Side-chain replacements in a minibinder against an Rrf2 family regulator

A tyrosine on one of the target's helices was the landmark of this site, with side chains from two binder helices gathered around it. Nearby lay a phenylalanine, a cysteine and a loop rich in glycine and lysine. The target was an Rrf2 family transcriptional regulator from Dehalococcoidia, and the binder was a helical miniprotein of 86 residues. All structures and binding effects described here were predicted by computation, and none was measured.

Target sequence: MDKAVRLVKSDTDYAMRMLVYLAMNGGDGMVSAATLSKKQKIPLDFAYKILQKLCRAKIVKSLKGAKGGFSLLKEAQQITLLDVMETVQGPLIIRPCLLDDKACPVRPSCPVSTRLRQLQENLRESMRNLTLAEILNAKRGD

Starting binder sequence: PSVQDVKEAFVDFLVSAKLALEAEEAGEEEYEDFLSDAEQLEIAEERMRILEKYIPIADPEDREFLEEMYRTFRRLAEVIRRRLAQ

Folding the sequences together gives this model.
Amino acid sequence: MDKAVRLVKSDTDYAMRMLVYLAMNGGDGMVSAATLSKKQKIPLDFAYKILQKLCRAKIVKSLKGAKGGFSLLKEAQQITLLDVMETVQGPLIIRPCLLDDKACPVRPSCPVSTRLRQLQENLRESMRNLTLAEILNAKRGD
Amino acid sequence: PSVQDVKEAFVDFLVSAKLALEAEEAGEEEYEDFLSDAEQLEIAEERMRILEKYIPIADPEDREFLEEMYRTFRRLAEVIRRRLAQ
Repeated sequence: MDKAVRLVKSDTDYAMRMLVYLAMNGGDGMVSAATLSKKQKIPLDFAYKILQKLCRAKIVKSLKGAKGGFSLLKEAQQITLLDVMETVQGPLIIRPCLLDDKACPVRPSCPVSTRLRQLQENLRESMRNLTLAEILNAKRGD
Repeated sequence: PSVQDVKEAFVDFLVSAKLALEAEEAGEEEYEDFLSDAEQLEIAEERMRILEKYIPIADPEDREFLEEMYRTFRRLAEVIRRRLAQ
């Protein structure tokens, strides 16, 4: 699989794994970055960077002090794969124009660009509809 | 304690410190979770002293992370001291 194109980078994969862990194991308390790192097998430095981004986006909250840690700030139903992806790895963009030798990046009359924009919006909508709650239900579902 | 133990013990405070500094720069009110300015200052300064001992002995990758912690805690301490002096 050396030629695979990966839309979901490690940042998003790790973020989703930590969010699932927080949703299932946060209970009444906070979960430390060290615990998330160990339980989800994510390098601590990488977990720190992702948690910082999730806190900035108000997906996760941080508690200060010796009992510090993290918990979900939004309900699992409100956390979408699209939001997480754009928070941790950047916006979802398909390169819409195959005619890179022109100055205009978007051409209203170009049929290839039109189709690629529609594909991008379909992907965004699918990811917008995939919530953390739905992912948690699929983990339990047969 | 090892360098890894220090990283694990301080990382949660690192995140909260960065968020507090961002809130200060934006002029926003913080949500405080039970730590006063005086308590945060004491923790930041104590952790800076610990980091001074571990930064020289850390591998290059860990050193960069510990130095980031040190700079962040120093900046937080400066902001808090300024607030307390008012």

Binder helix 1 ran along the site, passing target Y48 and F70 and forming salt bridges toward either end. Binder helix 2 met the target loop around K64, and helix 4 reached target D45 and Y48. Each variant was made from the template, meaning the best design up to that point, beginning with the starting binder. All replacements were in the binder.

1. E32M and E68K were made together. Binder E32, in helix 2, had formed a salt bridge with target K64, while binder E68, in helix 4, had rested against target Y48 and hydrogen-bonded to it. Computed binding went down sharply, and the starting design remained the template. The variant could not be placed reliably on the target. Methionine cannot form a salt bridge and a charged lysine cannot accept a hydrogen bond, so either replacement may have contributed.

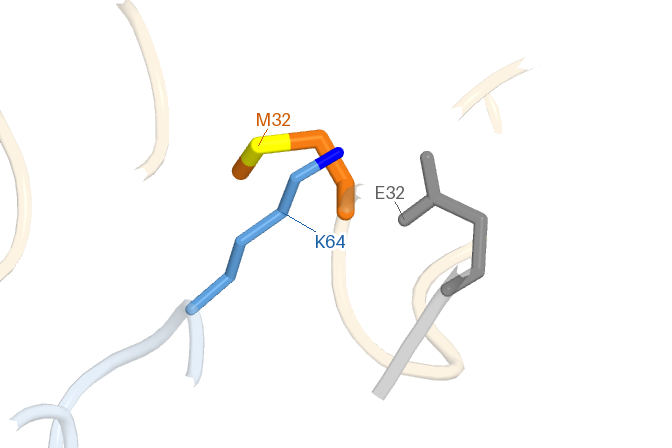
E32M near target K64, overlaid on the template's pose, with the old side chain in gray, the new one in orange and the target residue in blue. Throughout, dashed lines are the polar contacts of just the one model drawn; the discussion ignores those that don't recur across predictions.

2. L19F put an aromatic ring in place of a helix 1 leucine that had packed against target C55. The replacement was computed to be unfavorable and was dropped. Binder F19 only grazed target C55 and K58, and binder D33 lost its hydrogen bond to the backbone of target K64. The flat, rigid ring probably fitted this spot less well than leucine did, despite offering more nonpolar surface.

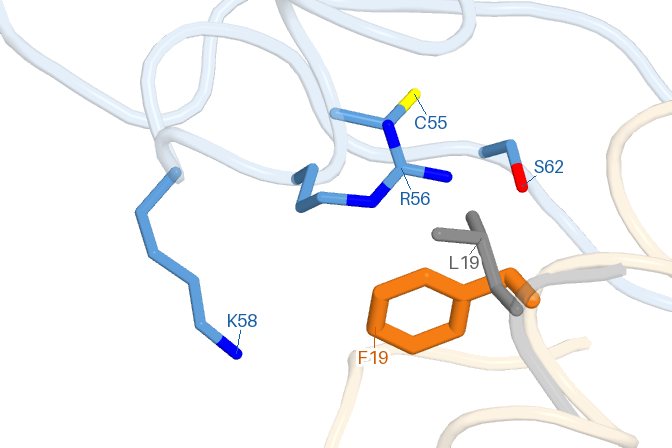
L19F with target C55, R56, K58 and S62.

3. Q4E and D5E altered the beginning of helix 1, where Q4 had lightly brushed target L44 and D5 had no lasting contact with the target. The pair was predicted to stabilize the complex, and this variant became the template. Neither glutamate found a new partner. Elsewhere, binder D12 gained contact with target F70, and binder R47 hydrogen-bonded to the backbone of target A66. Binder E8 left target L44, and binder D33 lost its bond to the target K64 backbone. The added negative charge may have suited this lysine-rich target, and glutamate generally favors a helix more than aspartate does, but the two effects were not separated.

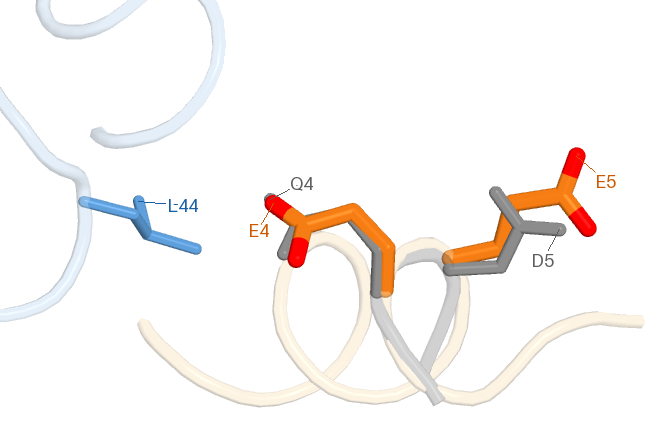
Q4E and D5E with target L44.

4. E4Q was combined with L14N, both in helix 1. Binder E4 had made only glancing contact with target L44, whereas binder L14 had lain against target Y48. The variant was predicted to destabilize the complex greatly and was set aside. No dependable bound arrangement emerged. Loss of nonpolar cover for the tyrosine was a plausible cause, although a negative charge had been removed as well.

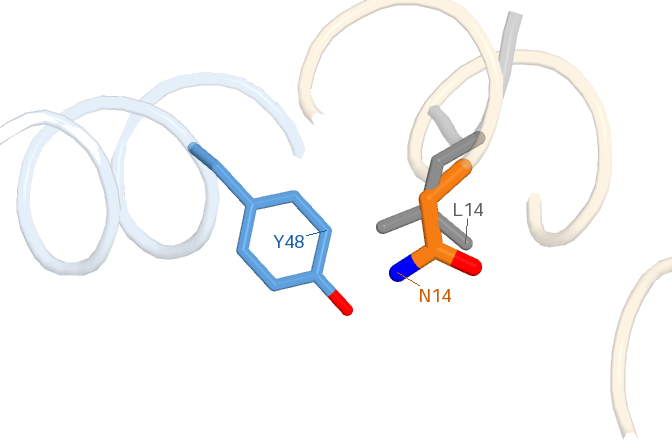
L14N beside target Y48, superimposed on the template's pose.

5. K18Q and A38E came next. In helix 1, K18 had packed against target Y48 and Q52 and hydrogen-bonded to the tyrosine; in helix 3, A38 had no steady target partner. Computed binding fell steeply, so the template was kept. Binder Q18 hydrogen-bonded to both target residues but packed only against Y48. Binder E30 lost its salt bridge to target K64, and binder L35 moved off target G65. The new hydrogen bond apparently did not make up for the losses, which could not be assigned to one replacement.

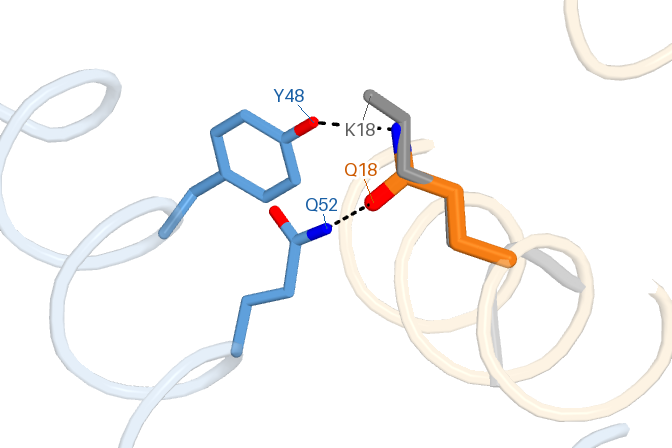
K18Q with target Y48 and Q52.

6. L14N and K18Q changed residues one helical turn apart. Both had packed against target Y48, and the lysine had also hydrogen-bonded to it and touched target Q52. This combination was computed to be highly unfavorable and was discarded. Its position on the target was too uncertain for contacts to be read. Two polar amides probably made a poor substitute for the hydrocarbon that leucine and the lysine stem had laid along the ring.

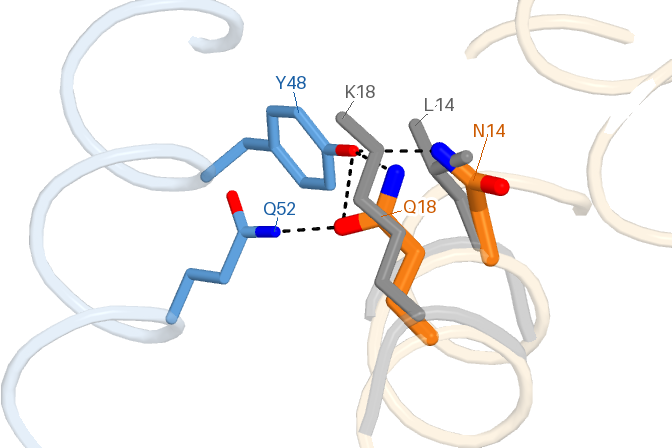
K18Q and L14N with target Y48 and Q52.

7. L14W and V15F enlarged two neighbors in helix 1. Each had contacted target Y48, and the valine had also reached target F70. Computed binding dropped a long way, leaving the template unchanged. No reliable complex was obtained. Two large aromatic groups may have crowded the space around the tyrosine and kept the helix from seating, though either one might have been enough.

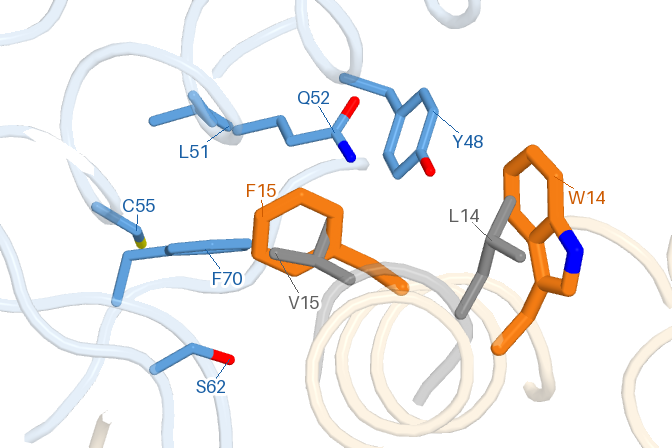
V15F and L14W among target Y48, L51, Q52, C55, S62 and F70.

8. L14N was made alone, exchanging the leucine against target Y48 for a polar side chain of similar shape. It was predicted to destabilize the complex severely and was not retained. The binder had no well-defined placement. This replacement was thus sufficient to account for the losses in variants 4 and 6, without showing that its companions were harmless. Burying an amide against the ring would likely cost hydration while returning less nonpolar contact.

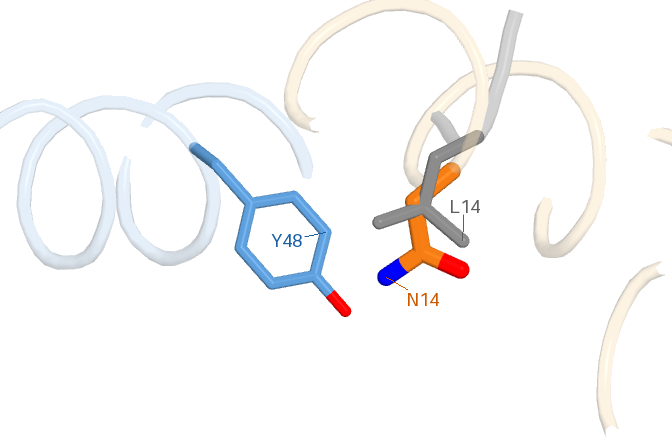
L14N and target Y48, with the variant laid over the template's pose.

9. A26E added a carboxylate near the end of helix 1, where the alanine had made no persistent contact with the target. Computed binding went up, and the variant became the template. Binder E26 had no direct partner either. Binder V15 now touched target Q52 and binder E22 hydrogen-bonded to it, while the contacts of binder D12 with target F70 and binder R47 with target A66 disappeared. These exchanges did not clearly explain the gain. Longer-range attraction to target R56 and K58 was one possibility.

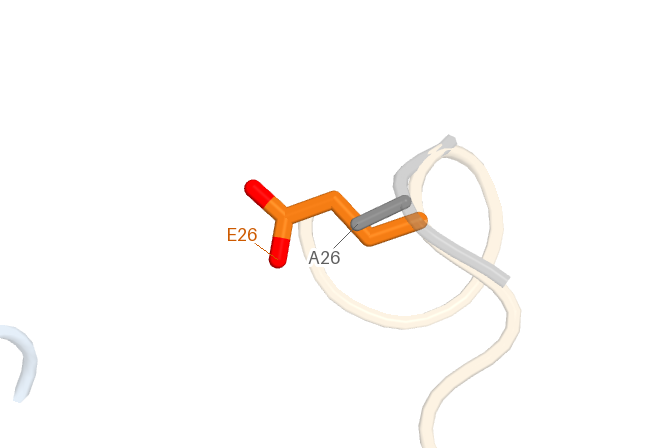
A26E on the binder, with no target residue near enough to be drawn.

10. E4Q and L14N were applied to the template carrying E26. Here binder E4 had no steady target contact, and binder L14 still leaned on target Y48. The pair was computed to be strongly unfavorable and was rejected. As in variant 4, no trustworthy bound structure resulted, which was consistent with a need for nonpolar contact beside the tyrosine.

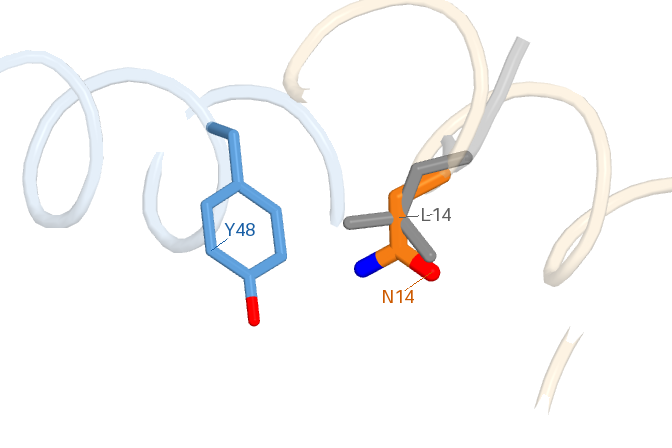
L14N next to target Y48, shown in the template's pose.

11. L14N alone was then made in that same template, again removing the leucine that lay against target Y48. A large fall in computed binding followed, and the leucine stayed. The variant could not be positioned with any certainty. Whatever binder E26 contributed, it did not appear to compensate for a polar group at this central position.

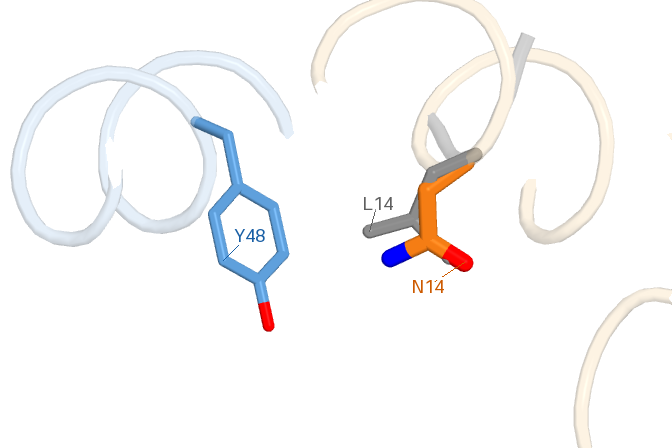
Target Y48 and the L14N replacement, overlaid on the template's pose.

12. V15I added one carbon to the helix 1 valine that sat against target Y48, Q52 and F70. Computed binding was essentially unchanged, and the template was retained. Binder I15 kept those contacts and also reached target L51. Binder K7 gained contact with target L44 and a salt bridge to target D45, but binder V11 left target L44 and binder E22 lost its hydrogen bond to target Q52. The pocket seemed to have room for isoleucine, with gains and losses roughly cancelling.

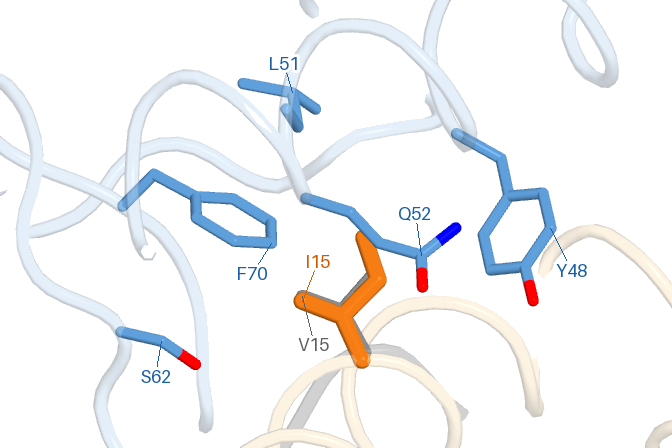
V15I among target Y48, L51, Q52, S62 and F70.

13. E4Q accompanied V15I. The glutamate had no regular partner on the target, and the valine had touched target Y48, Q52 and F70. Together they were predicted to destabilize the complex substantially, and the variant was dropped. Binder I15 contacted only target Y48 and F70. Target Q52 also lost its contacts with binder K18 and E22, and binder V11 left target L44. Since V15I alone had been neutral, the comparison pointed to E4Q, at least alongside isoleucine, perhaps through the loss of negative charge.

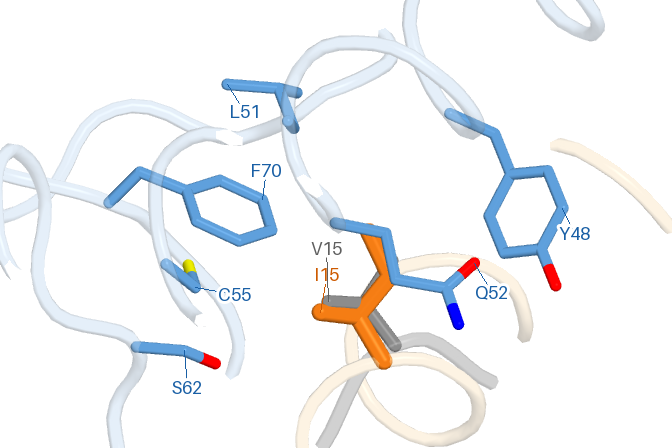
V15I with target Y48, L51, Q52, C55, S62 and F70.

14. V15I was paired with A23S. The valine had packed against target Y48, Q52 and F70, while the alanine, farther along helix 1, had no consistent target contact. The result was computed to be very unfavorable, and the template stood. There was no credible bound arrangement whose contacts could explain it. Serine favors a helix less than alanine does and may have disturbed the binder's own fold, but it was not tested alone.

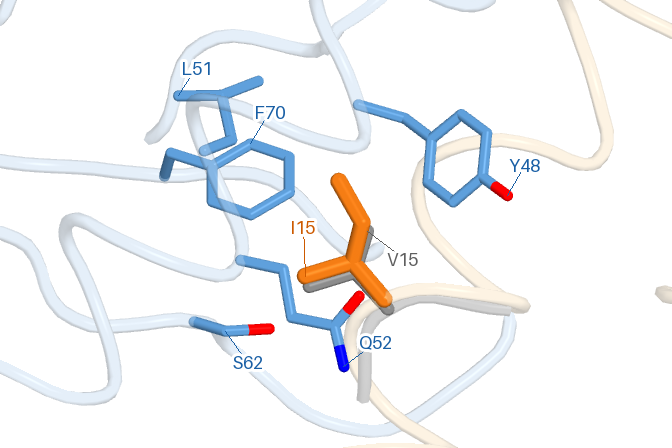
V15I superimposed on the template's pose, with target Y48, L51, Q52, S62 and F70.

15. E22W and E30Y exchanged two acids for aromatics. Binder E22, in helix 1, had hydrogen-bonded to target Q52 and lain against target R56 in a salt bridge. Binder E30, in the following loop, had paired with target K64. Computed binding went down heavily, and neither replacement was kept. The binder's placement became unreliable. Removing two salt bridges to a basic surface was the likely cause, with the added bulk a possible further burden.

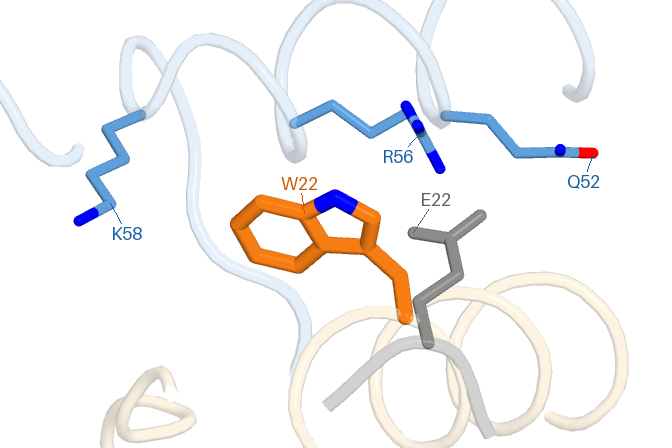
E22W with target Q52, R56 and K58.

16. K18Q was tried by itself, in a template where the lysine packed against target Q52. The replacement was predicted to destabilize the complex by a wide margin and was discarded. Yet binder Q18 hydrogen-bonded to target Y48 and Q52 and lay against the tyrosine. Binder K7 also gained contact with target L44, as did binder D12 with target G68 and F70, while binder V11 left target L44 and binder E22 lost its bond to target Q52. The contacts did not account for so large a loss. Lysine's charge or reach may have mattered more than the extra hydrogen bonds.

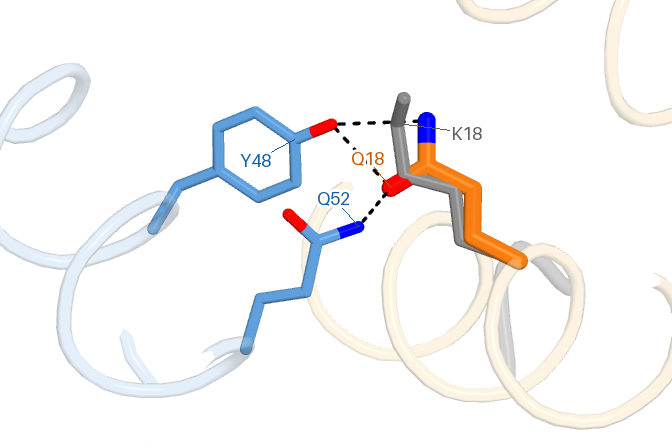
K18Q beside target Y48 and Q52.

17. D12E lengthened a helix 1 aspartate that had touched target S32 and hydrogen-bonded to the backbone of target A33. It was computed to be strongly unfavorable, so the aspartate remained. No dependable model of the complex emerged. Because the charge was unchanged, geometry was the probable reason: a backbone partner has little freedom to move, and one more methylene could have pushed the carboxylate out of position.

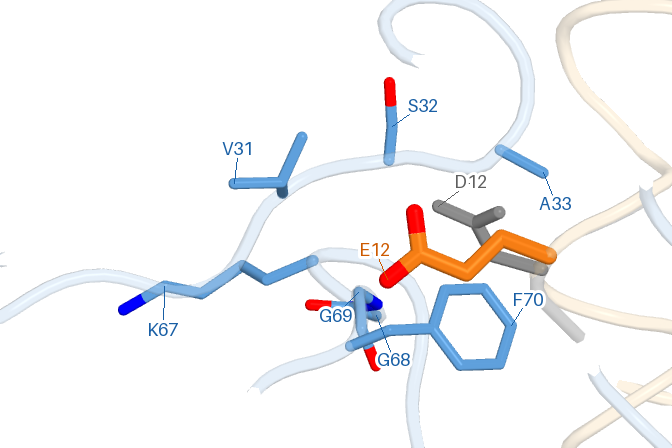
D12E overlaid on the template's pose, with target V31, S32, A33, K67, G68, G69 and F70.

18. V15I was combined with S36E. The valine had contacted target Y48, Q52 and F70, and the serine, in helix 2, had no lasting target partner. This variant was predicted to stabilize the complex and became the template. Binder I15 added target L51 to the valine's contacts, while binder E36 made no steady contact. Binder K7 engaged target L44 and D45, and binder D12 reached target F70. Binder V11, S16 and E22 lost their respective contacts with target L44, K64 and Q52. Given the neutral result in variant 12, S36E probably supplied the difference, alone or with the isoleucine, perhaps through attraction to the target's lysine-rich loop.

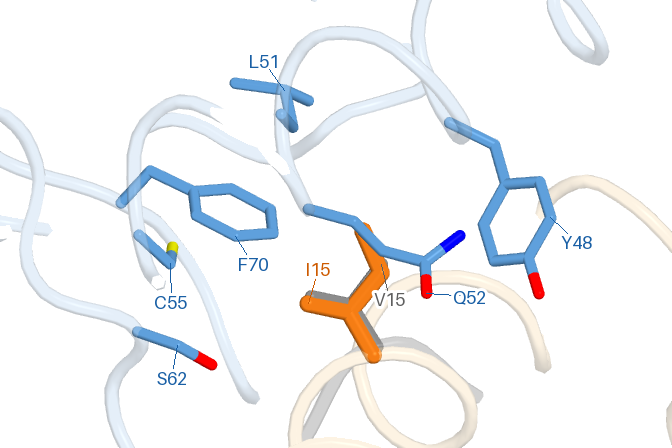
V15I surrounded by target Y48, L51, Q52, C55, S62 and F70.

19. K18M put an uncharged, unbranched side chain in place of the lysine that lay against target Y48 and Q52. Computed binding went far down, and the template was kept. The variant had no reliable position on the target. Methionine resembles the nonpolar stem of lysine, so this result, together with K18Q, suggested that the charged tip mattered, even though it had formed no salt bridge with the target.

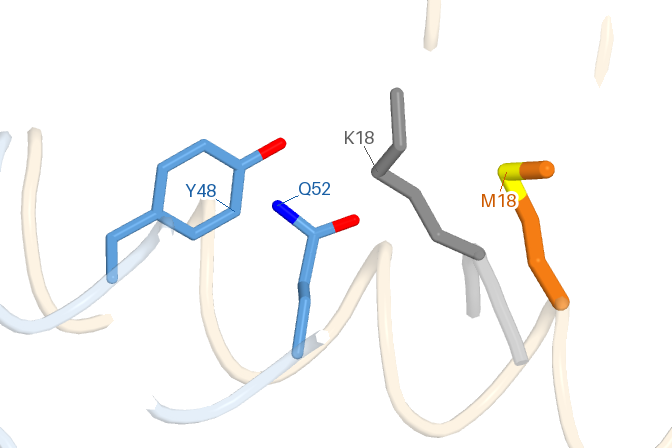
K18M with target Y48 and Q52, laid over the template's pose.

The best design overall was variant 18, which carried Q4E, D5E, V15I, A26E and S36E. Its computed binding was far above that of the starting design, and its interface was predicted with confidence.

Final binder sequence: PSVEEVKEAFVDFLISAKLALEAEEEGEEEYEDFLEDAEQLEIAEERMRILEKYIPIADPEDREFLEEMYRTFRRLAEVIRRRLAQ

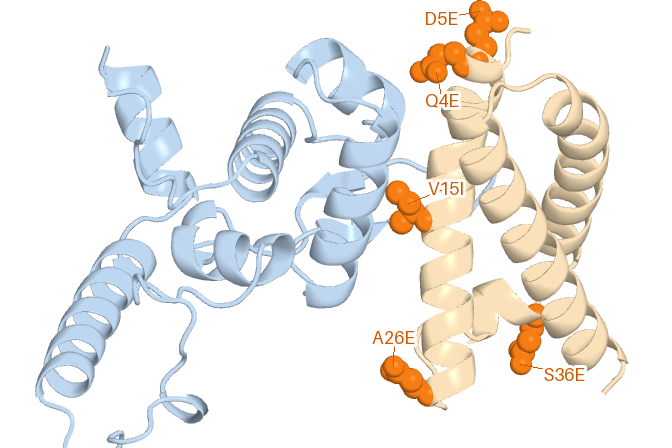
The whole final complex, with the target in pale blue, the binder in pale orange and the side chains that differ from the start as orange spheres.

The predictions favored a binder that surrounded target Y48 with closely fitted side chains. Binder V11, L14, I15 and K18 did this from helix 1, joined by F65 and a hydrogen-bonding E68 from helix 4. Among the residues tried, the preferred ones were leucine at binder position 14, valine or isoleucine at 15 against target F70, lysine at 18, and leucine at 19 against target C55. Binder position 12 called for the short aspartate, which in the final model hydrogen-bonded to the backbone of target A33 and G69.

Around this center, the predictions favored complementary charge. Binder K7, E8, E22 and E30 ended up paired with target D45, K38, R56 and K58, respectively, and every accepted variant added glutamate at positions with little or no direct contact. The changes they argued against were asparagine at binder position 14, aromatic bulk at 19 or at 14 and 15 together, a longer acid at 12, a neutral residue at 18, and combinations that removed the binder's glutamates or put serine at 23.